# Tuning a minibinder against a DUF5018-related protein

We began with a 63-residue minibinder that lay with its first strand along a strand of the target, a DUF5018-related domain-containing protein from Bacteroidota, and its helix resting alongside.

The target: MKKITYILWMSWIVMGTSSCLKAGLDEDLPKFRDALMSDVFMEYVYETAGTGASPVVKAVSMNLSGKAFKKREDTGAAVDSAVFTVSVPGASGTFTAEERAKVTTANLSFMCNISTAATMEPVDGAPRPGVPGDFSQPRKYRITAADGSSREWVVRIASFIK

The starting binder: QPRPGWKPYEFEYRRPGESRPYRYLAEISESVEVEAEPADPDDPEARDAFAEARSWIEAHAAR

Predicted structure:
Amino acid sequence: MKKITYILWMSWIVMGTSSCLKAGLDEDLPKFRDALMSDVFMEYVYETAGTGASPVVKAVSMNLSGKAFKKREDTGAAVDSAVFTVSVPGASGTFTAEERAKVTTANLSFMCNISTAATMEPVDGAPRPGVPGDFSQPRKYRITAADGSSREWVVRIASFIK
Amino acid sequence: QPRPGWKPYEFEYRRPGESRPYRYLAEISESVEVEAEPADPDDPEARDAFAEARSWIEAHAAR
């Protein structure tokens, strides 16, 4: 009795849904597929004496120029790339000449804009986004699209101007 | 008031690509626990950015 009821019930459901929806819907569900890097930012994060007992942690934005975002399909490379020039801004306020002298490619924080609904994670020990780290060598990130596909992006400072 | 095992900090957080920073008061423990709040609780933009700023402060503290 119960086995027959299940078979009929499952058959009815399959007949009610299978002829049009399954073949088209599962294969054609719209999801964002892009896993692209579209803009990049770098900062120098430093600590300065506050007006009270607490130190103040601040950031100064680097000036980025010559930004080139290249997909591996266009270059024949193994991964996508974001390549740019970093210029250190002039000293001003609490970003003194002494503090500015400490800026290198090994102590910058990186952030970027990525495709809608995508996520990003470091690869091979790359610095976490927003956390100061070493960019004196190219750094790799994996961007995962909403549909679960992913692309690897190499971030590289082509020139560092101080 | 300082608590044993906690250090007070002020953080100036700026959203990517924006020029206006927001200020947050934070305490960071030796075990890298973070307690933070907007420096100006009446600033609606600082409140709006607080979740981002807290994540940034926590990531910075953990490095």
């Amino acid at each position: 009795m119960k086995k027959i009821t299940y078979i009929l019930w499952m058959s009815w459901i399959v007949m009610g849904t299978s002829s049009c929806l399954k073949a088209g819907l599962d294969e054609d569900l719209p999801k964002f597929r892009d896993a692209l890097m579209s803009d990049v930012f770098m900062e120098y994060v430093y600590e300065t004496a506050g007006t009270g007992a607490s130190p103040v942690v601040k950031a100064v934005s680097m000036n980025l120029s010559g930004k080139a975002f290249k997909k591996r399909e266009d270059t024949g490379a193994a991964v996508d790339s974001a390549v740019f020039t970093v210029s250190v801004p002039g000293a001003s306020g609490t970003f003194t000449a002494e503090e500015r002298a400490k800026v290198t490619t090994a102590n910058l924080s990186f952030m970027c804009n990525i495709s809608t609904a995508a996520t990003m994670e470091p690869v091979d020990g790359a610095p976490r986004p927003g956390v100061p780290g070493d960019f004196s060598q190219p750094r790799k990130y994996r961007i995962t699209a909403a549909d679960g596909s992913s692309r690897e992006w190499v971030v590289r400072i082509a020139s560092f101007i101080k | 008031q300082p608590r044993p095992g906690w250090k007070p900090y002020e953080f100036e957080y700026r959203r990517p690509g924006e020029s206006r920073p927001y200020r947050y008061l934070a305490e960071i423990s030796e075990s890298v626990e973070v307690e933070a709040e907007p420096a100006d609780p009446d600033d609606p933009e600082a409140r709006d950015a607080f979740a981002e700023a807290r994540s940034w402060i926590e990531a910075h503290a953990a490095r």

Every structure and binding outcome here was computed, not measured.

Binder E10 and E12 paired the strands through backbone hydrogen bonds to target P55 and V57, while Y9 and F11 packed against those same residues. R14 formed a salt bridge with target E43. From the helix, W56 and H60 covered target V45, and the terminal R63 reached target V131 and P132. Throughout, residues are the binder's unless marked as the target's.

## 1. E12D and A51P

In this binder, E12D with A51P reduced predicted binding. The shorter aspartate kept the backbone bond to target V57 and added a salt bridge to target K58, while helix position 51 had no lasting target contact either way. The contacts did not explain the loss, and we kept the starting design.

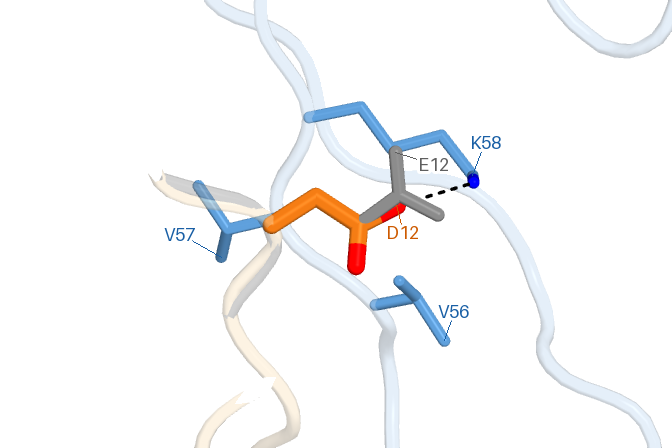
E12D near target V56, V57 and K58, with the old binder overlaid on the new pose: old side chain gray, new one orange, target residues blue. The close-ups each come from a single predicted structure, whose polar contacts are dashed; only those that persist from model to model count as bonds in the text.

## 2. E10Y and A59Q

Versus the starting design, the E10Y, A59Q variant was predicted to be a far weaker binder. E10 had rested on target V56, and A59 had grazed target V131. With both enlarged, no reliable pose emerged, so we could not tell which mattered.

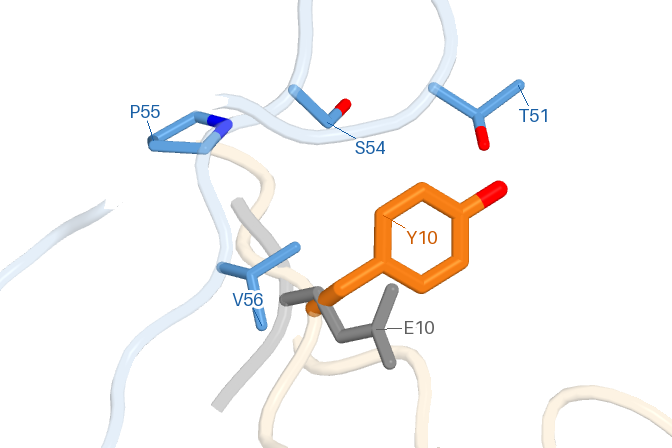
E10Y beside target S54, P55 and V56.

## 3. Y9D and R14K

When Y9D and R14K were introduced, the modelled complex was much weaker. Its arrangement was uncertain. Aspartate removed the ring that had lain on target P55, and lysine, though still positive, may not have reproduced arginine's bonds to target E43, A59 and S61.

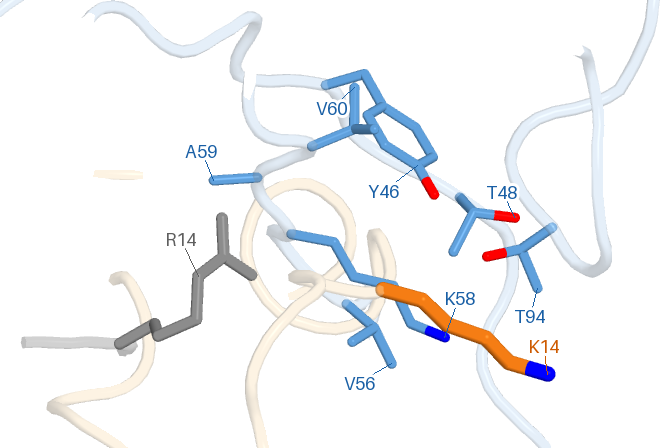
R14K near target K58, A59 and V60, overlaid on the earlier pose.

## 4. Y9N and E12Y

Y9N with E12Y sharply reduced predicted binding. The binder found no convincing placement. It had again lost the ring on target P55, and also the negative charge beside target K58, either of which could have been costly.

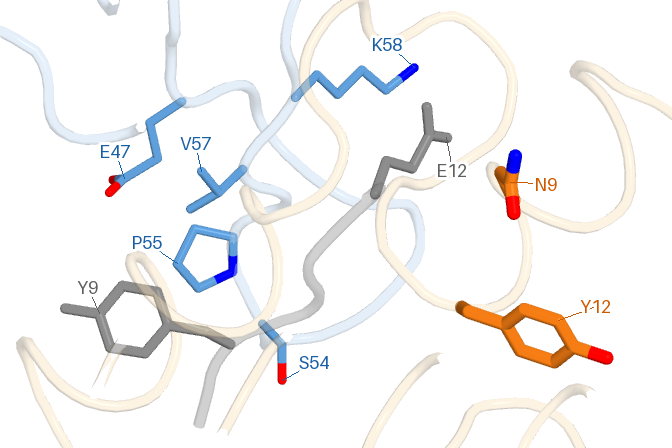
Y9N and E12Y near target P55, V57 and K58, overlaid on the earlier pose.

## 5. E10D and A59S

The E10D, A59S variant was probably a far weaker binder than the start. D10 kept the strand pairing, and S59 packed more closely on target V131. But the pose shifted, and W56 lost its hydrogen bond to the backbone of target G130. Small substitutions had apparently affected the whole fit.

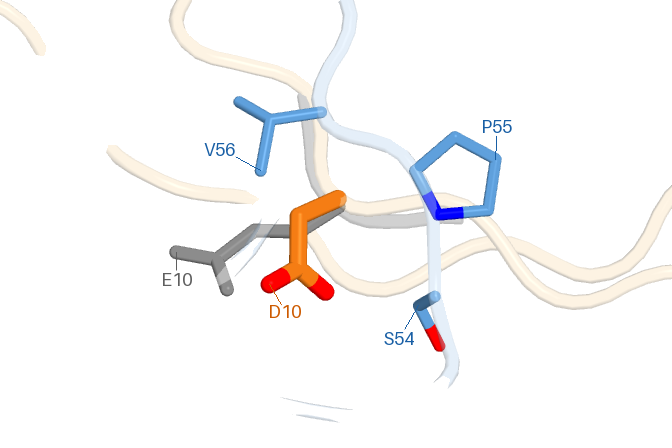
E10D near target S54, P55 and V56, with the old binder overlaid on the new pose.

## 6. A51P and H60Y

With A51P and H60Y introduced, the modelled complex was tighter. Like histidine, tyrosine covered target V45 and V57, but it also reached target E47 with a hydrogen bond. R63 gained a salt bridge to that glutamate and Y9 met target V57, although R14 lost its salt bridge and W56 its hydrogen bond.

Since P51 stayed off the interface, tyrosine's longer reach was the likelier explanation, though it was not tested alone. Both mutations went forward in the best design so far.

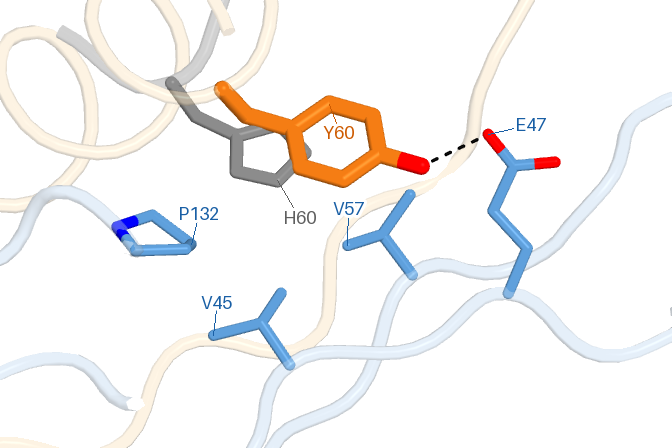
H60Y among target V45, E47, V57 and P132.

## 7. R63Y

In this binder, R63Y left predicted binding about the same. It gave up the salt bridge with target E47 and packed against target V131 and P132 instead, perhaps an even trade. We kept arginine.

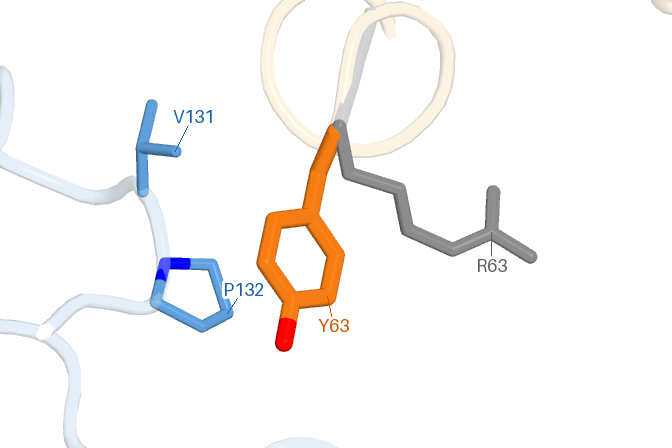
R63Y near target V131 and P132, with the old binder overlaid on the new pose.

## 8. F11W and Y60L

Versus the best design so far, the F11W, Y60L variant was expected to bind far more weakly. W11 still touched target V57, but the pose moved, and L60 left target V45, E47 and V57 for V131 and P132. Both Y60's hydrogen bond and R63's salt bridge to target E47 disappeared. The restored bonds from R14 and W56 apparently could not compensate.

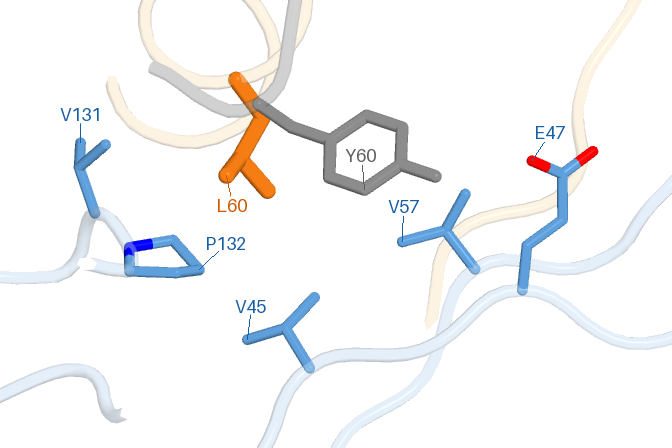
Y60L with target V45, E47, V57, V131 and P132.

## 9. P8I and E10D

When P8I and E10D were introduced, the predicted complex was much weaker. Proline had packed on target S54, whereas isoleucine only brushed target S54 and P55. D10 preserved glutamate's contacts. Losing proline's rigidity, or using aspartate, a poor strand former, may have unsettled this end of the strand.

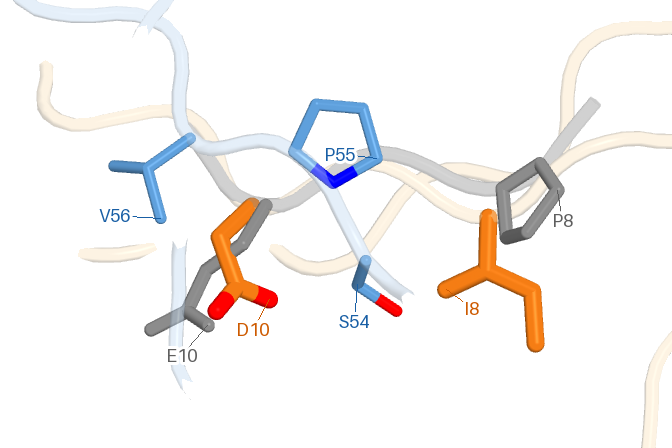
P8I and E10D beside target S54, P55 and V56.

## 10. E12D and W56F

E12D with W56F boosted predicted binding. D12 again formed a salt bridge with target K58. The smaller ring at 56 stayed on target V45 and traded target V57 for target A59. From the second strand, R23 now packed on target V56, though close to the like charge of target K58.

E12D had been part of a losing pair in variant 1, so context seemed to matter, and neither mutation could take sole credit. Both joined the best design so far.

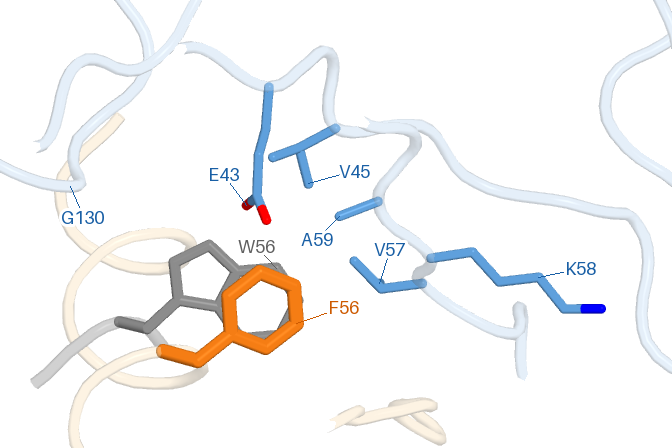
W56F among target V45, V57 and A59.

## 11. A59P and A62V

Against this new baseline, the A59P, A62V variant was probably a far weaker binder. No trustworthy pose remained. A59 had sat against target G130 and V131, with A62 at the fringe of the same loop. Proline lacks the backbone NH that a helix uses, and valine also disfavors helices, so the helix end may have been distorted.

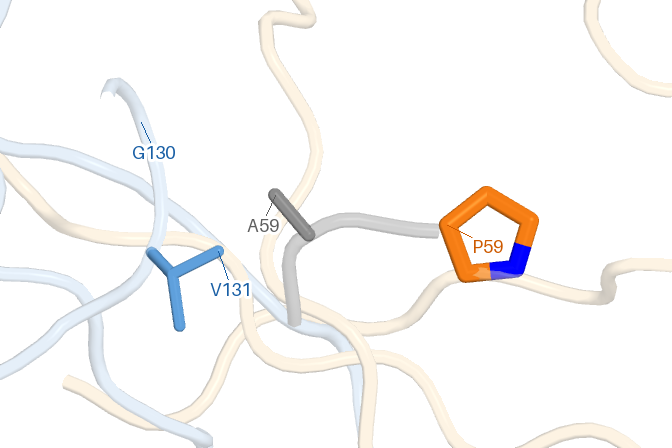
A59P near target G130 and V131, overlaid on the earlier pose.

## 12. D12N and A59Q

With D12N and A59Q, the modelled complex was much weaker. Neutral asparagine retained the backbone bond but lost the salt bridge to target K58. Glutamine contacted target R128 and V131 instead of G130 and V131, and F56 lost target A59. Either the missing charge or the longer side chain could have been responsible.

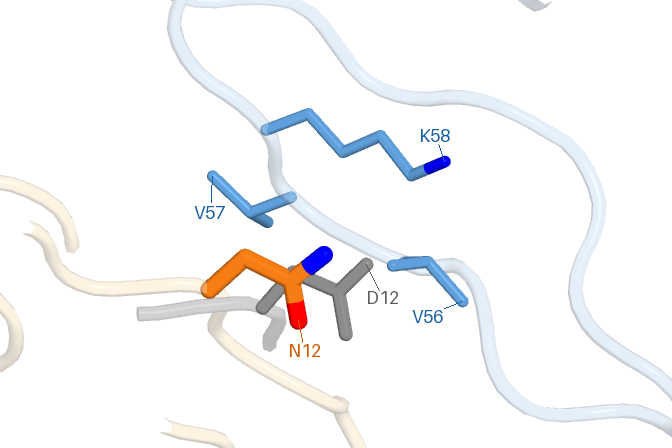
D12N beside target V56, V57 and K58.

## 13. A59N

In this binder, A59N boosted predicted binding. Asparagine packed on target G130 and V131, just as alanine had, so the contacts did not reveal why. It may have filled the space against the loop better. Here the gain belonged to a single mutation, and N59 entered the best design so far.

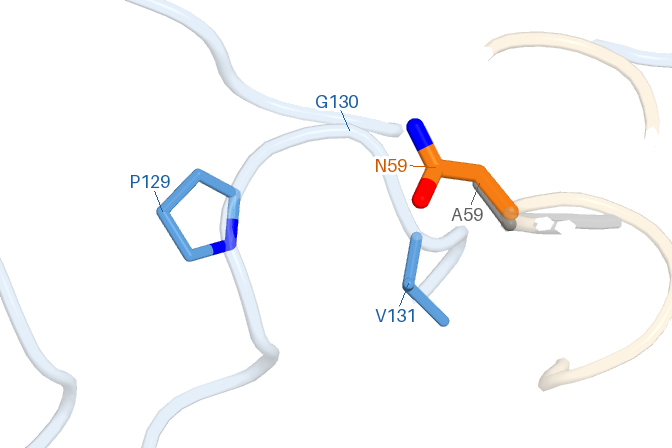
A59N against target P129, G130 and V131.

## 14. Y9A and E10L

Versus the best design so far, the Y9A, E10L variant was predicted to be far weaker. It had no dependable pose. Alanine removed the ring from target P55, and although leucine might seem a natural partner for target V56, it did not rescue the pair.

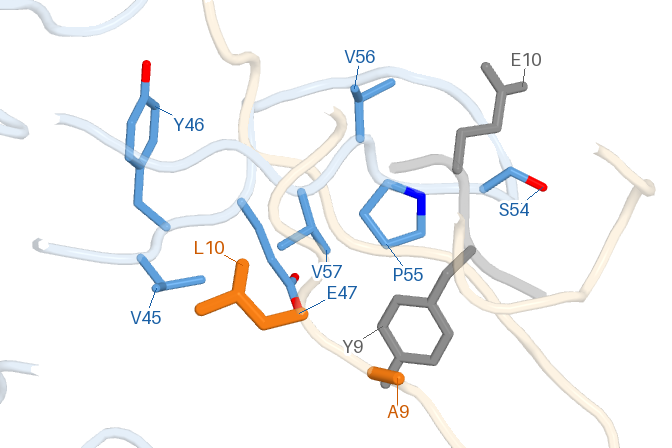
Y9A and E10L near target P55, V56 and V57, overlaid on the earlier pose.

## 15. D12I and R23L

When D12I and R23L were introduced, the computed complex was much weaker. The binder could not be placed with confidence. Leucine removed a positive charge near target K58, potentially helpful, but isoleucine removed the acid that had paired with that lysine.

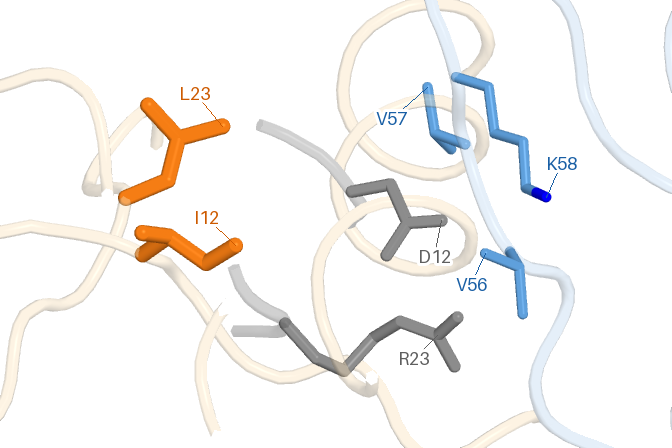
D12I and R23L near target V56, V57 and K58, overlaid on the earlier pose.

## 16. N59Q and A62S

N59Q with A62S greatly reduced predicted binding. Glutamine kept target G130 but lost target V131, while serine, like alanine, only skimmed target R128 and V131. Every variant with Q59 had fared badly, suggesting it was too long, although it always came with another mutation.

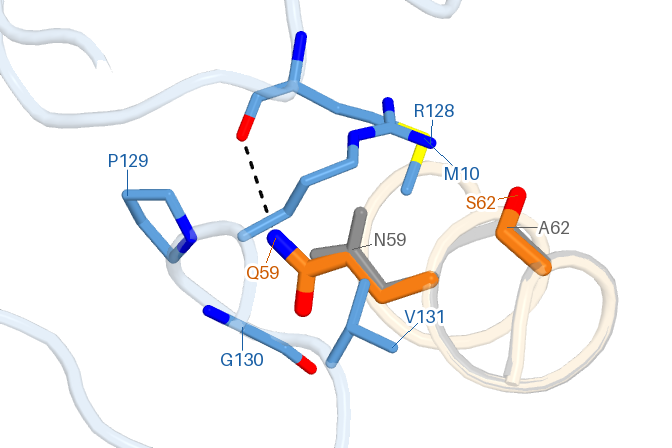
N59Q and A62S near target R128, G130 and V131, with the old binder overlaid on the new pose.

## 17. Y60R

Versus the best design so far, the Y60R variant was probably a far weaker binder. Arginine could in principle have paired with target E47, yet no credible pose emerged. This lone change suggested that positive charge could not replace a ring lying across target V45 and V57.

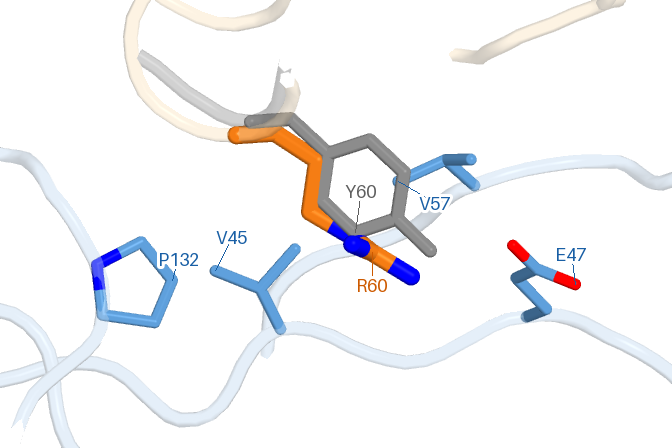
Y60R near target V45, E47 and V57, overlaid on the earlier pose.

## 18. F11H and F56W

With F11H and F56W, the predicted complex was much weaker. Its geometry was unresolved. Histidine brought polarity to the position on target V57, and tryptophan restored bulk at the one on target V45. Earlier designs had accommodated W56, which cast suspicion on H11 without settling the matter.

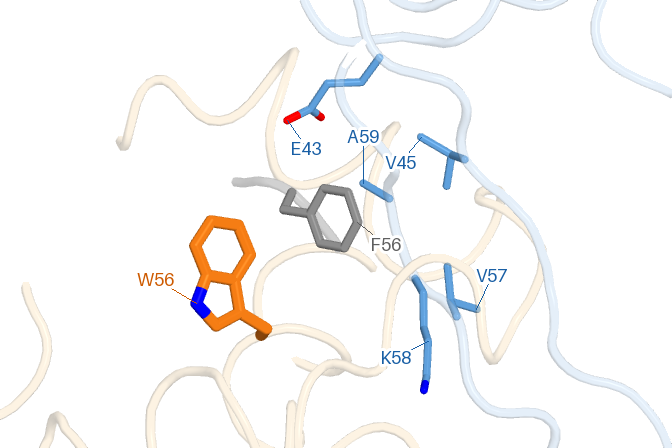
F56W near target V45, V57 and A59, overlaid on the earlier pose.

## 19. E10I and D12E

E10I with D12E sharply reduced predicted binding. Both positions had paired with the target strand, and now no reliable pose was found. E12 had been tolerated earlier, so losing E10 was a plausible cause, though the longer acid may also have mattered.

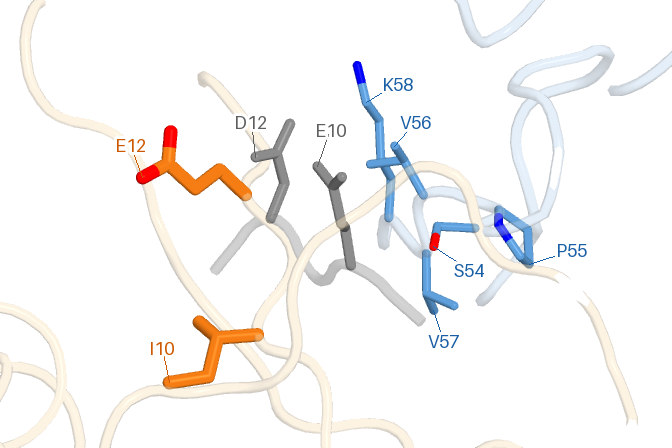
E10I and D12E near target P55, V56, V57 and K58, overlaid on the earlier pose.

## The resulting design and what the target wants

The best design overall was variant 13, carrying E12D, A51P, W56F, A59N and H60Y. It was predicted to bind far better than the start, with a confidently modelled interface.

Its sequence: QPRPGWKPYEFDYRRPGESRPYRYLAEISESVEVEAEPADPDDPEARDAFPEARSFIENYAAR

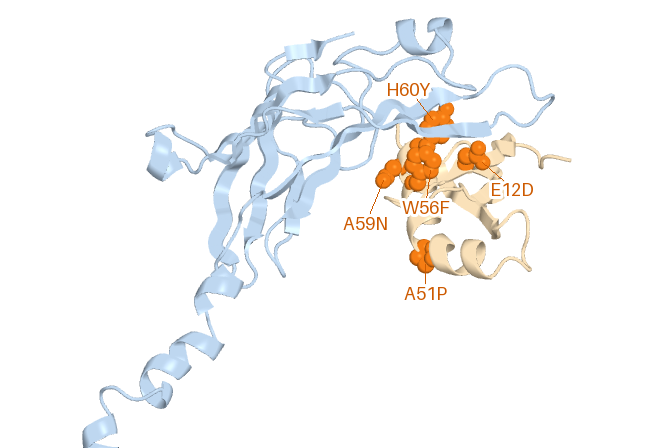
The final complex, with the target pale blue, the binder pale orange and side chains that differ from the start as orange spheres.

The predictions favored a binder strand paired with target P55 through V57: Y9 on target P55, E10 over target V56, F11 on target V57, and a short acid, D12, beside target K58. Every variant that replaced Y9, E10 or F11, or removed the charge at 12, fared much worse, though always with a second mutation.

On the helix, they favored phenylalanine at 56 against target V45 and A59, asparagine at 59 against target G130 and V131, and tyrosine at 60, covering target V45 and V57 while hydrogen-bonding to target E47. Position 63 accepted arginine or tyrosine. The clearest thing to avoid was arginine at 60. On evidence from paired mutations, the predictions also discouraged leucine there, and glutamine or proline at 59.